# Tuning a minibinder against lysine 6-dehydrogenase

The target is lysine 6-dehydrogenase from Planctomycetales, and the sequence used may be a single domain of the enzyme. The site combines a strand with neighbouring helices and loops.

Target sequence: MTDVLLLGAGKIGRMIGTLLIRSGDYRVRVGDASAAALTRVEQQLDAETMVVDADDPQALMEAMDGAGAVISALSYRQNPGVARAALERGVS

Starting binder, 80 residues: MEEDLEILKTEVEYTPLPEEENPIGKIRIAYYDEEDGEYKPAEIVIVPVRPKEDPEEKETVKKIFEEIADFFLELEKKNQ

Co-folded model of the target and the binder:
Amino acid sequence: MTDVLLLGAGKIGRMIGTLLIRSGDYRVRVGDASAAALTRVEQQLDAETMVVDADDPQALMEAMDGAGAVISALSYRQNPGVARAALERGVS
Amino acid sequence: MEEDLEILKTEVEYTPLPEEENPIGKIRIAYYDEEDGEYKPAEIVIVPVRPKEDPEEKETVKKIFEEIADFFLELEKKNQ
Repeated sequence: MTDVLLLGAGKIGRMIGTLLIRSGDYRVRVGDASAAALTRVEQQLDAETMVVDADDPQALMEAMDGAGAVISALSYRQNPGVARAALERGVS
Repeated sequence: MEEDLEILKTEVEYTPLPEEENPIGKIRIAYYDEEDGEYKPAEIVIVPVRPKEDPEEKETVKKIFEEIADFFLELEKKNQ
């Protein structure tokens, strides 16, 4: 079973989370800056949640601990930073 | 179920990085936002975290990318 970090607890993120959990192949952790959005995830999905400030590169890299892959459904502005954090973490 | 989201268009891009063959999957959708009454863009990015330490992560990322891409492509077909 693969550990996956899913960033974004909005409608798109929750749809992706549902898909991943229904497959049975993944252990999903959902990160978002909004605790209210994470509460909706906890009510709808069998996933762990965590509050993540995606504008903080250190928070991103810490959230990636233990994950094999990152899926980001955040804003278009934030996604390049997520991809960079994953790549920089893999280099280190 | 969140499966009622209306998808107008789905674009997919899988871009291997030159030196590491580190795949970055991108899925761009246009979906209908019921609250604003209009179609809005969204972008989903899929990347590996430890590709050098676990080479199988490349295959895992590709599998995840294909599953998500297929999901949105199928949903788009149902809306048309």

The binder's third strand pairs with target V70 and S72, while its helix lies against target M15, I16, L19 and Y26. All structures and effects on binding come from computational prediction, not from measurement. Substitutions are always in the binder, and target residues are identified as such.

## Candidate 1

I46→V and V47→I alter the third strand, where I46 rests on target I71, and V47 pairs with the backbone of target V70 and touches target A86.

The pair is predicted to be tolerated, leaving the starting design as the running best. V46 keeps its contact, and I47 also reaches target V82 and A83. Both remain β-branched and hydrophobic, which probably preserves the strand's fit.

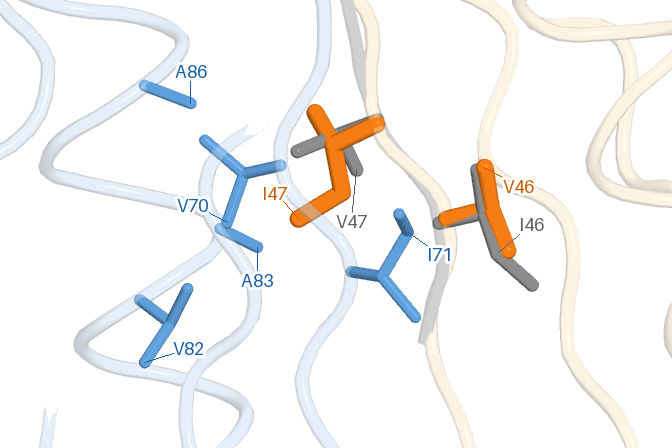
V47→I and I46→V near target V70, I71, V82, A83 and A86, with old side chains gray, new ones orange and target residues blue. Only one of the repeated predictions is pictured each time, with dashes for its possible hydrogen bonds; the discussion ignores those that don't recur across predictions.

## Candidate 2

E2→N changes a loop residue that touches target M15 and forms a salt bridge with target R14. In the helix, T60→S affects a contact with target T2, and K63→H a salt bridge with target D25.

The candidate ranks level with the running best and is not kept. Both salt bridges disappear and S60 only grazes target T2. These interactions may be dispensable, or offset by new ones, such as binder V61 against target A69.

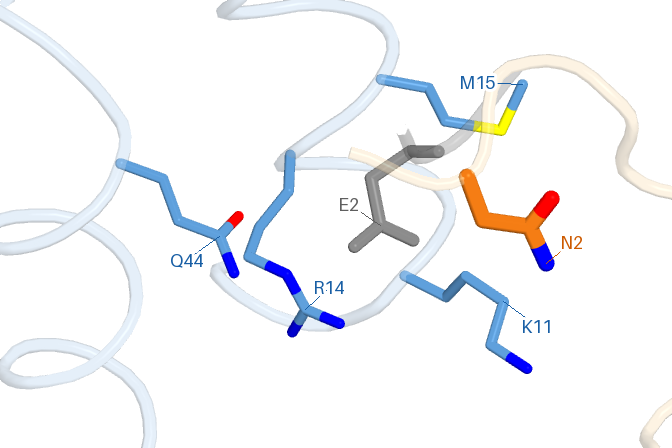
E2→N beside target K11, R14, M15 and Q44.

## Candidate 3

E2→I comes with L5→E, I44→H and I64→W. E2 and L5 touch target M15, with E2 also bridging to target R14. I44 lies on target I12 and I16, and I64 on target Y26 and I71.

This combination is predicted to be severely damaging. No reliable binding arrangement emerges, so new contacts cannot be read. Polar groups at 5 and 44 and a bulky ring at 64 could each disrupt hydrophobic packing.

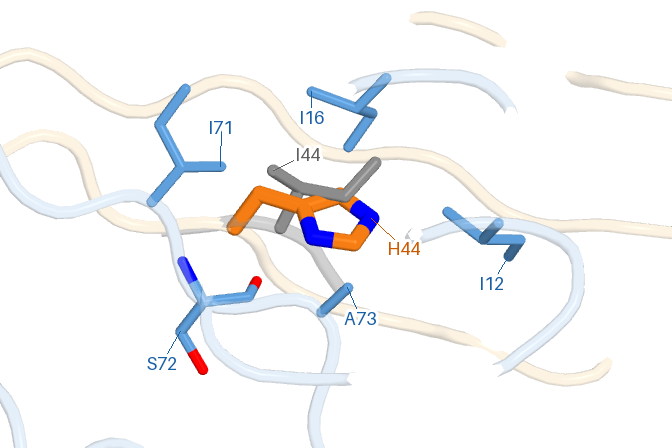
I44→H with target I12, I16, I71, S72 and A73.

## Candidate 4

A42→Q lengthens a third-strand residue that only brushes target I12. E67→L replaces a helix glutamate that hydrogen-bonds to target Y26 but sits near the negative target D25.

The candidate outperforms the starting design in silico and becomes the running best. Q42 lies against target I12 and A73 and hydrogen-bonds to the backbone of target A73 and L74. L67 meets target L19. Added hydrogen bonds and relief of charge repulsion are both plausible causes.

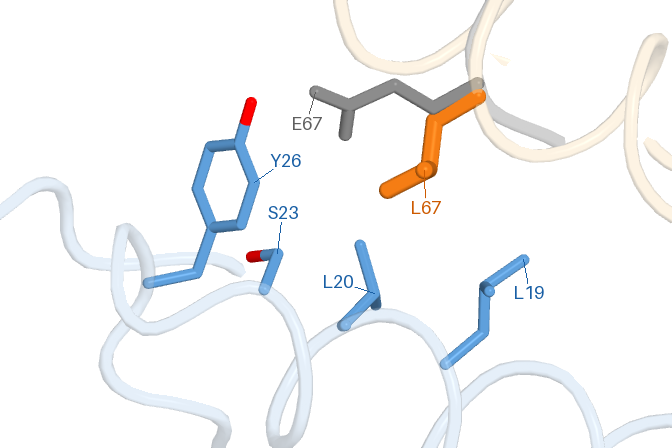
E67→L among target L19, L20, S23 and Y26.

## Candidate 5

I44→T and I46→D change the strand residues that cover target I12 and I16, and target I71, respectively.

Predicted affinity is far lower, and both are discarded. T44 and D46 make only faint contact. Shorter, polar side chains probably leave this hydrophobic surface poorly covered, and an aspartate is costly to shield from water.

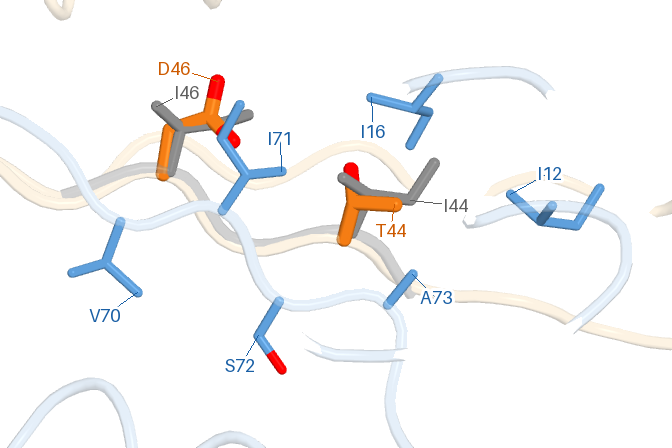
I44→T and I46→D facing target I12, I16 and V70 through A73.

## Candidate 6

Q42→A and L67→E restore the starting residues at positions now engaging target I12, A73, L74 and L19. L5→F changes a residue resting on target M15, and L75→K one that grazes it.

The candidate scores below the running best. F5 spreads over target K11, I12 and M15, and K75 meets target M15. However, the hydrogen bonds from 42 vanish and E67 again approaches target D25, so the reversions are likely contributors.

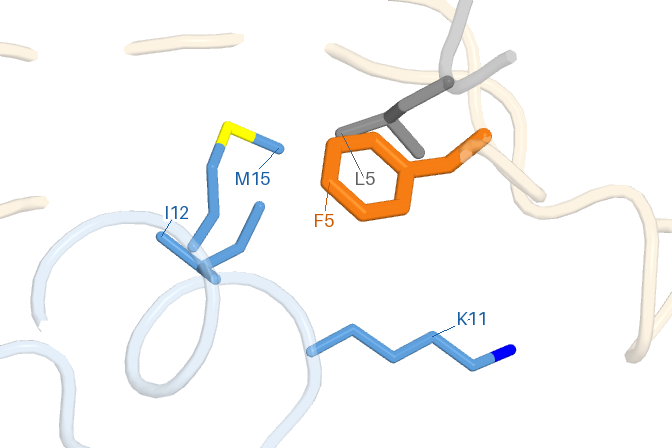
L5→F next to target K11, I12 and M15.

## Candidate 7

I29→A shortens a second-strand residue lying on target I12. V45→I enlarges one that pairs with target S72 and touches target N79. F72→Y alters a helix residue in light contact with target I12 and I16.

The set underperforms in silico. I45 extends to target V82 and Y72 touches target M15, but A29 loses contact and binder Q42 drops its hydrogen bond to target A73. Uncovering target I12 may be the main cost.

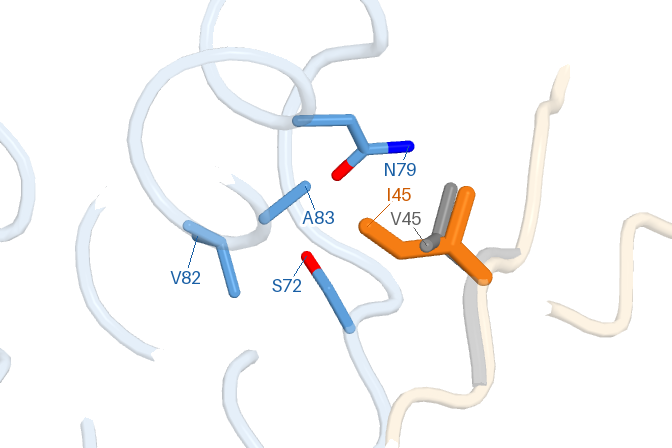
V45→I with target S72, N79, V82 and A83.

## Candidate 8

V45→I, by target S72 and N79, now accompanies V49→A and L67→K. Loop residue V49 touches target M64, A67 through A69, and R89, while L67 rests on target L19.

Predicted affinity is essentially unchanged, and the running best stands. I45 again reaches target V82. A49 covers less surface but forms a backbone hydrogen bond with target G68. K67 lies along target L19 and Y26, suggesting that lysine's hydrocarbon stem can stand in for leucine.

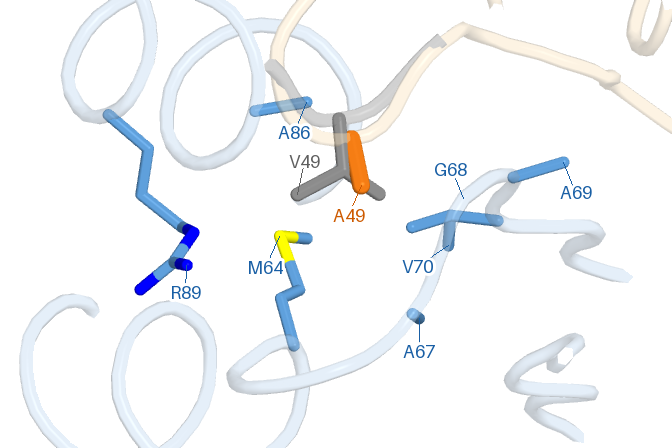
V49→A near target M64, A67 through V70, A86 and R89.

## Candidate 9

E2→L changes a residue touching target M15, and V61→D a helix residue that skims target A69.

The candidate ranks worse than the running best. L2 adds target T18, while D61 remains only loosely associated with target G68 and A69. A carboxylate may be unwelcome there, but the contacts offer no clear explanation.

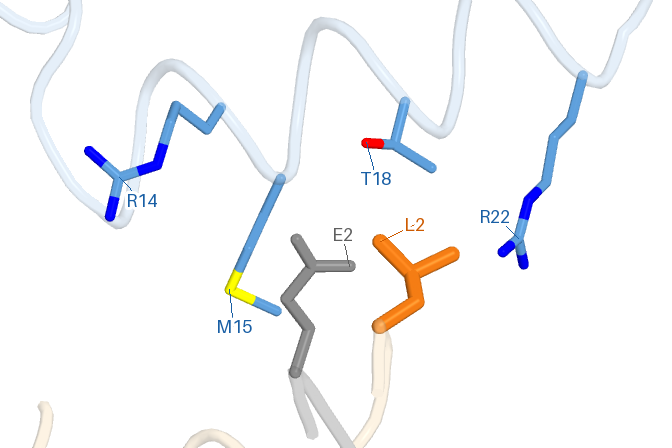
E2→L beside target R14, M15, T18 and R22.

## Candidate 10

L5→F, at target M15, is combined with P48→Y, V49→K and R50→E. V49 sits against the target's A67–A69 stretch, M64 and R89. P48 lightly touches target G68, A69 and A86, and R50 target R89 and G90.

Together they are predicted to be damaging. F5 again broadens its contacts, but Y48 and E50 hardly engage. K49 brings positive charge close to target R89, a plausible penalty, although losing the proline could also matter.

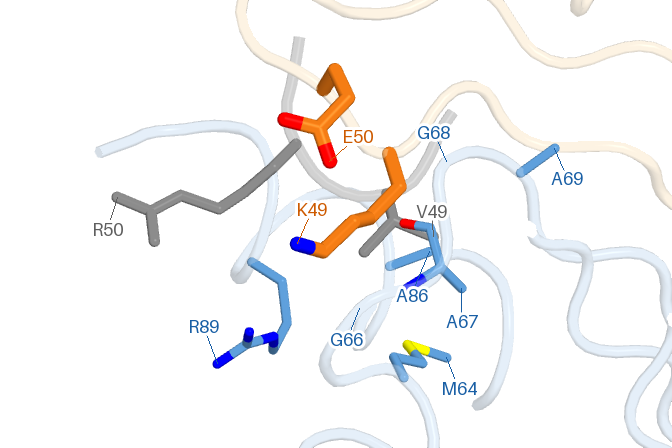
V49→K and R50→E near target M64, G66 through A69, A86 and R89.

## Candidate 11

V45→L and I46→V alter adjacent strand residues, the first meeting target S72 and N79, the second target I71.

The result ties with the running best in silico and is not adopted. Backbone pairing and side-chain partners persist, suggesting that both positions accept modest changes in aliphatic shape.

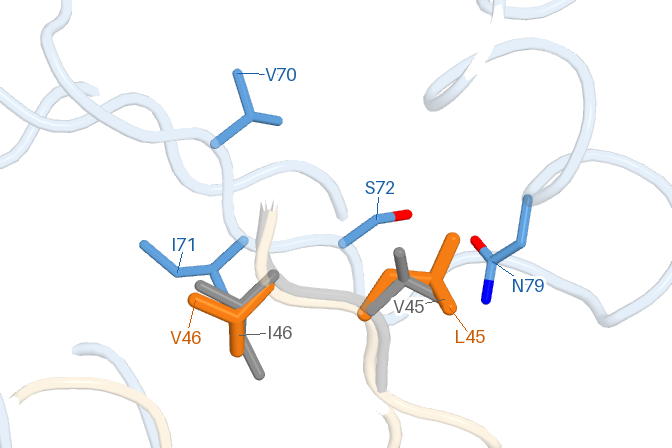
V45→L and I46→V with target V70, I71, S72 and N79.

## Candidate 12

E2→G removes a side chain from target M15. I29→Y changes a residue on target I12, and F72→W one that brushes target I12 and I16.

These substitutions are predicted to be tolerated, and the running best is unchanged. G2 hardly engages, Y29 keeps target I12, and W72 covers target I12, M15 and I16. Binder Q42 loses its hydrogen bonds to the target backbone, so added aromatic packing may be offsetting losses.

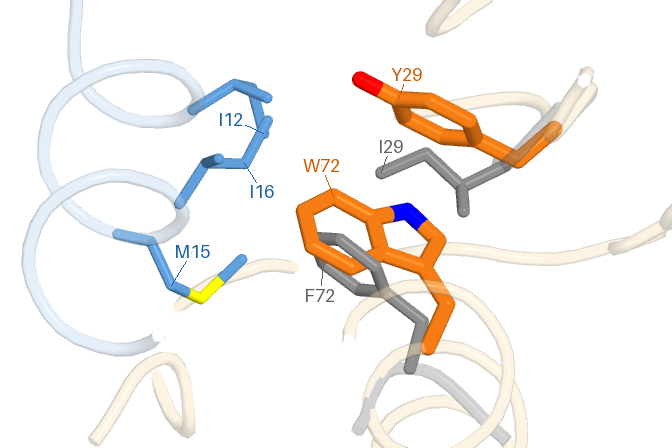
F72→W and I29→Y around target I12, M15 and I16.

## Candidate 13

E2→V, at target M15, joins V45→I, at target S72 and N79, and D36→E, in a loop with no lasting target contact.

The candidate scores on a par with the running best and is set aside. V2 keeps target M15, E36 stays free, and I45 adds target V82 and A83. That extra reach evidently does not guarantee a gain.

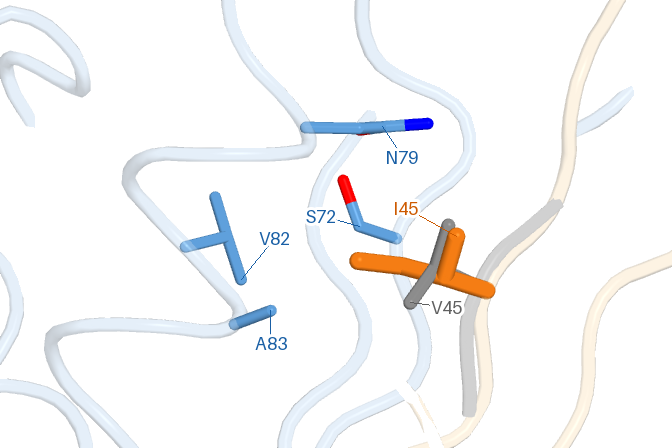
V45→I alongside target S72, N79, V82 and A83.

## Candidate 14

Y31→A, V45→A, T60→A and I68→T all shrink side chains. Y31 rests on target I12, V45 meets target S72 and N79, T60 grazes target T2, Y26 and A69, and I68 touches target I16.

Predicted affinity is lower. A45 and T68 retain their partners and A60 remains marginal, but A31 leaves target I12. As in candidate 7, reduced cover there is a likely contributor.

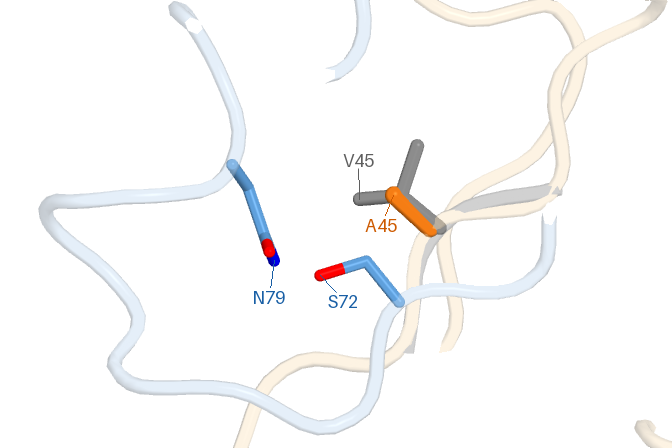
V45→A by target S72 and N79.

## Candidate 15

L5→V trims a first-strand residue on target M15. It comes with V45→I, at target S72 and N79, and K78→E, at a helix position without stable target contact.

The combination is predicted to be advantageous and becomes the running best. V5 touches target K11 and M15, I45 reaches target V82 and A83, and E78 stays unengaged. Binder E3 gains a salt bridge to target R14. Since earlier candidates with I45 gave no gain, a reseated N-terminus or the altered charge may be involved.

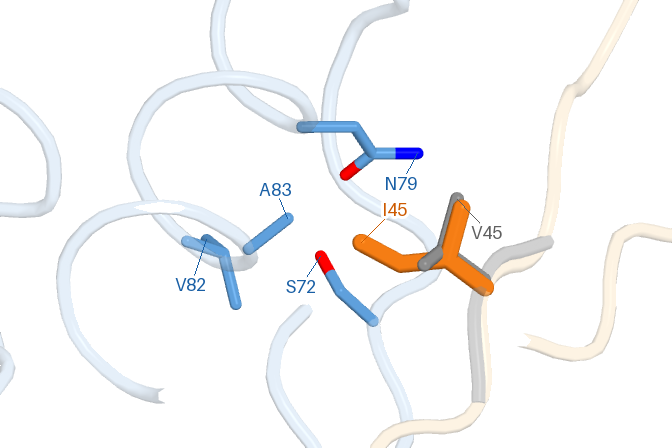
V45→I shown with target S72, N79, V82 and A83.

## Candidate 16

E2→P changes a residue now without a regular partner, and D4→N one that grazes target K11. E35→D shortens a residue salt-bridged to target K11, and V49→A one touching target M64, A67, A69 and R89.

The candidate ranks better and replaces the running best. P2 settles on target M15, N4 remains peripheral, D35 keeps the salt bridge, and A49 hydrogen-bonds to the backbone of target G68. Binder E3 adds a backbone hydrogen bond with target K11. Proline may steady the N-terminus, though no substitution is isolated.

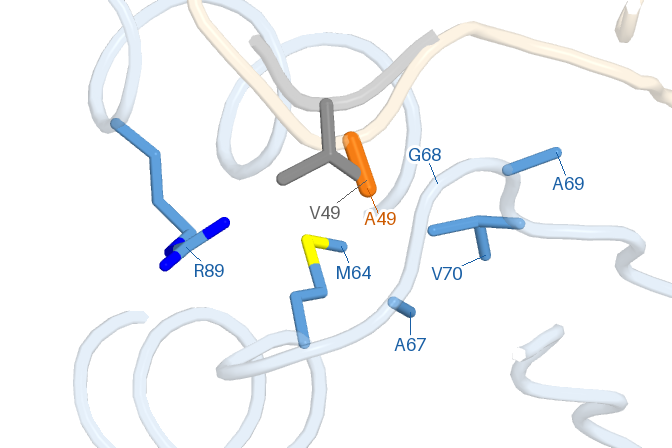
V49→A beside target M64, A67 through V70, and R89.

## What the predictions favor

The best design overall is candidate 16, which carries the substitutions of candidates 4 and 15 as well. It ranks far better than the start, with a confidently predicted interface.

Final sequence: MPENVEILKTEVEYTPLPEEENPIGKIRIAYYDEDDGEYKPQEIIIVPARPKEDPEEKETVKKIFELIADFFLELEKENQ

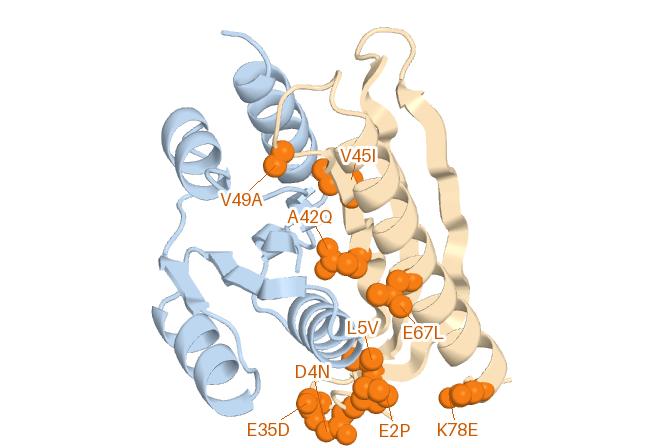
The whole final complex, with the target pale blue, the binder pale orange and side chains that differ from the start as orange spheres.

The predictions favor a binder strand paired with target V70 and S72, with aliphatic side chains at 44 through 47. Large hydrophobic residues at binder 29 and 31 cover target I12, while helix positions 64, 68, 71 and 72 cover target M15, I16, L19 and I71.

Around this core, the favored binder has glutamine at 42 to reach the target backbone, leucine at 67 and alanine at 49. Its P2 and V5 lie on target M15, and its acidic E3, D33 and D35 complement target R14 and K11. These features arose in combination, so their individual worth is uncertain.

The predictions argue most strongly against polar replacements in the 44 and 46 pair. They also suggest avoiding alanine at 29 or 31, an acid at 67 near target D25, and a base at 49 near target R89.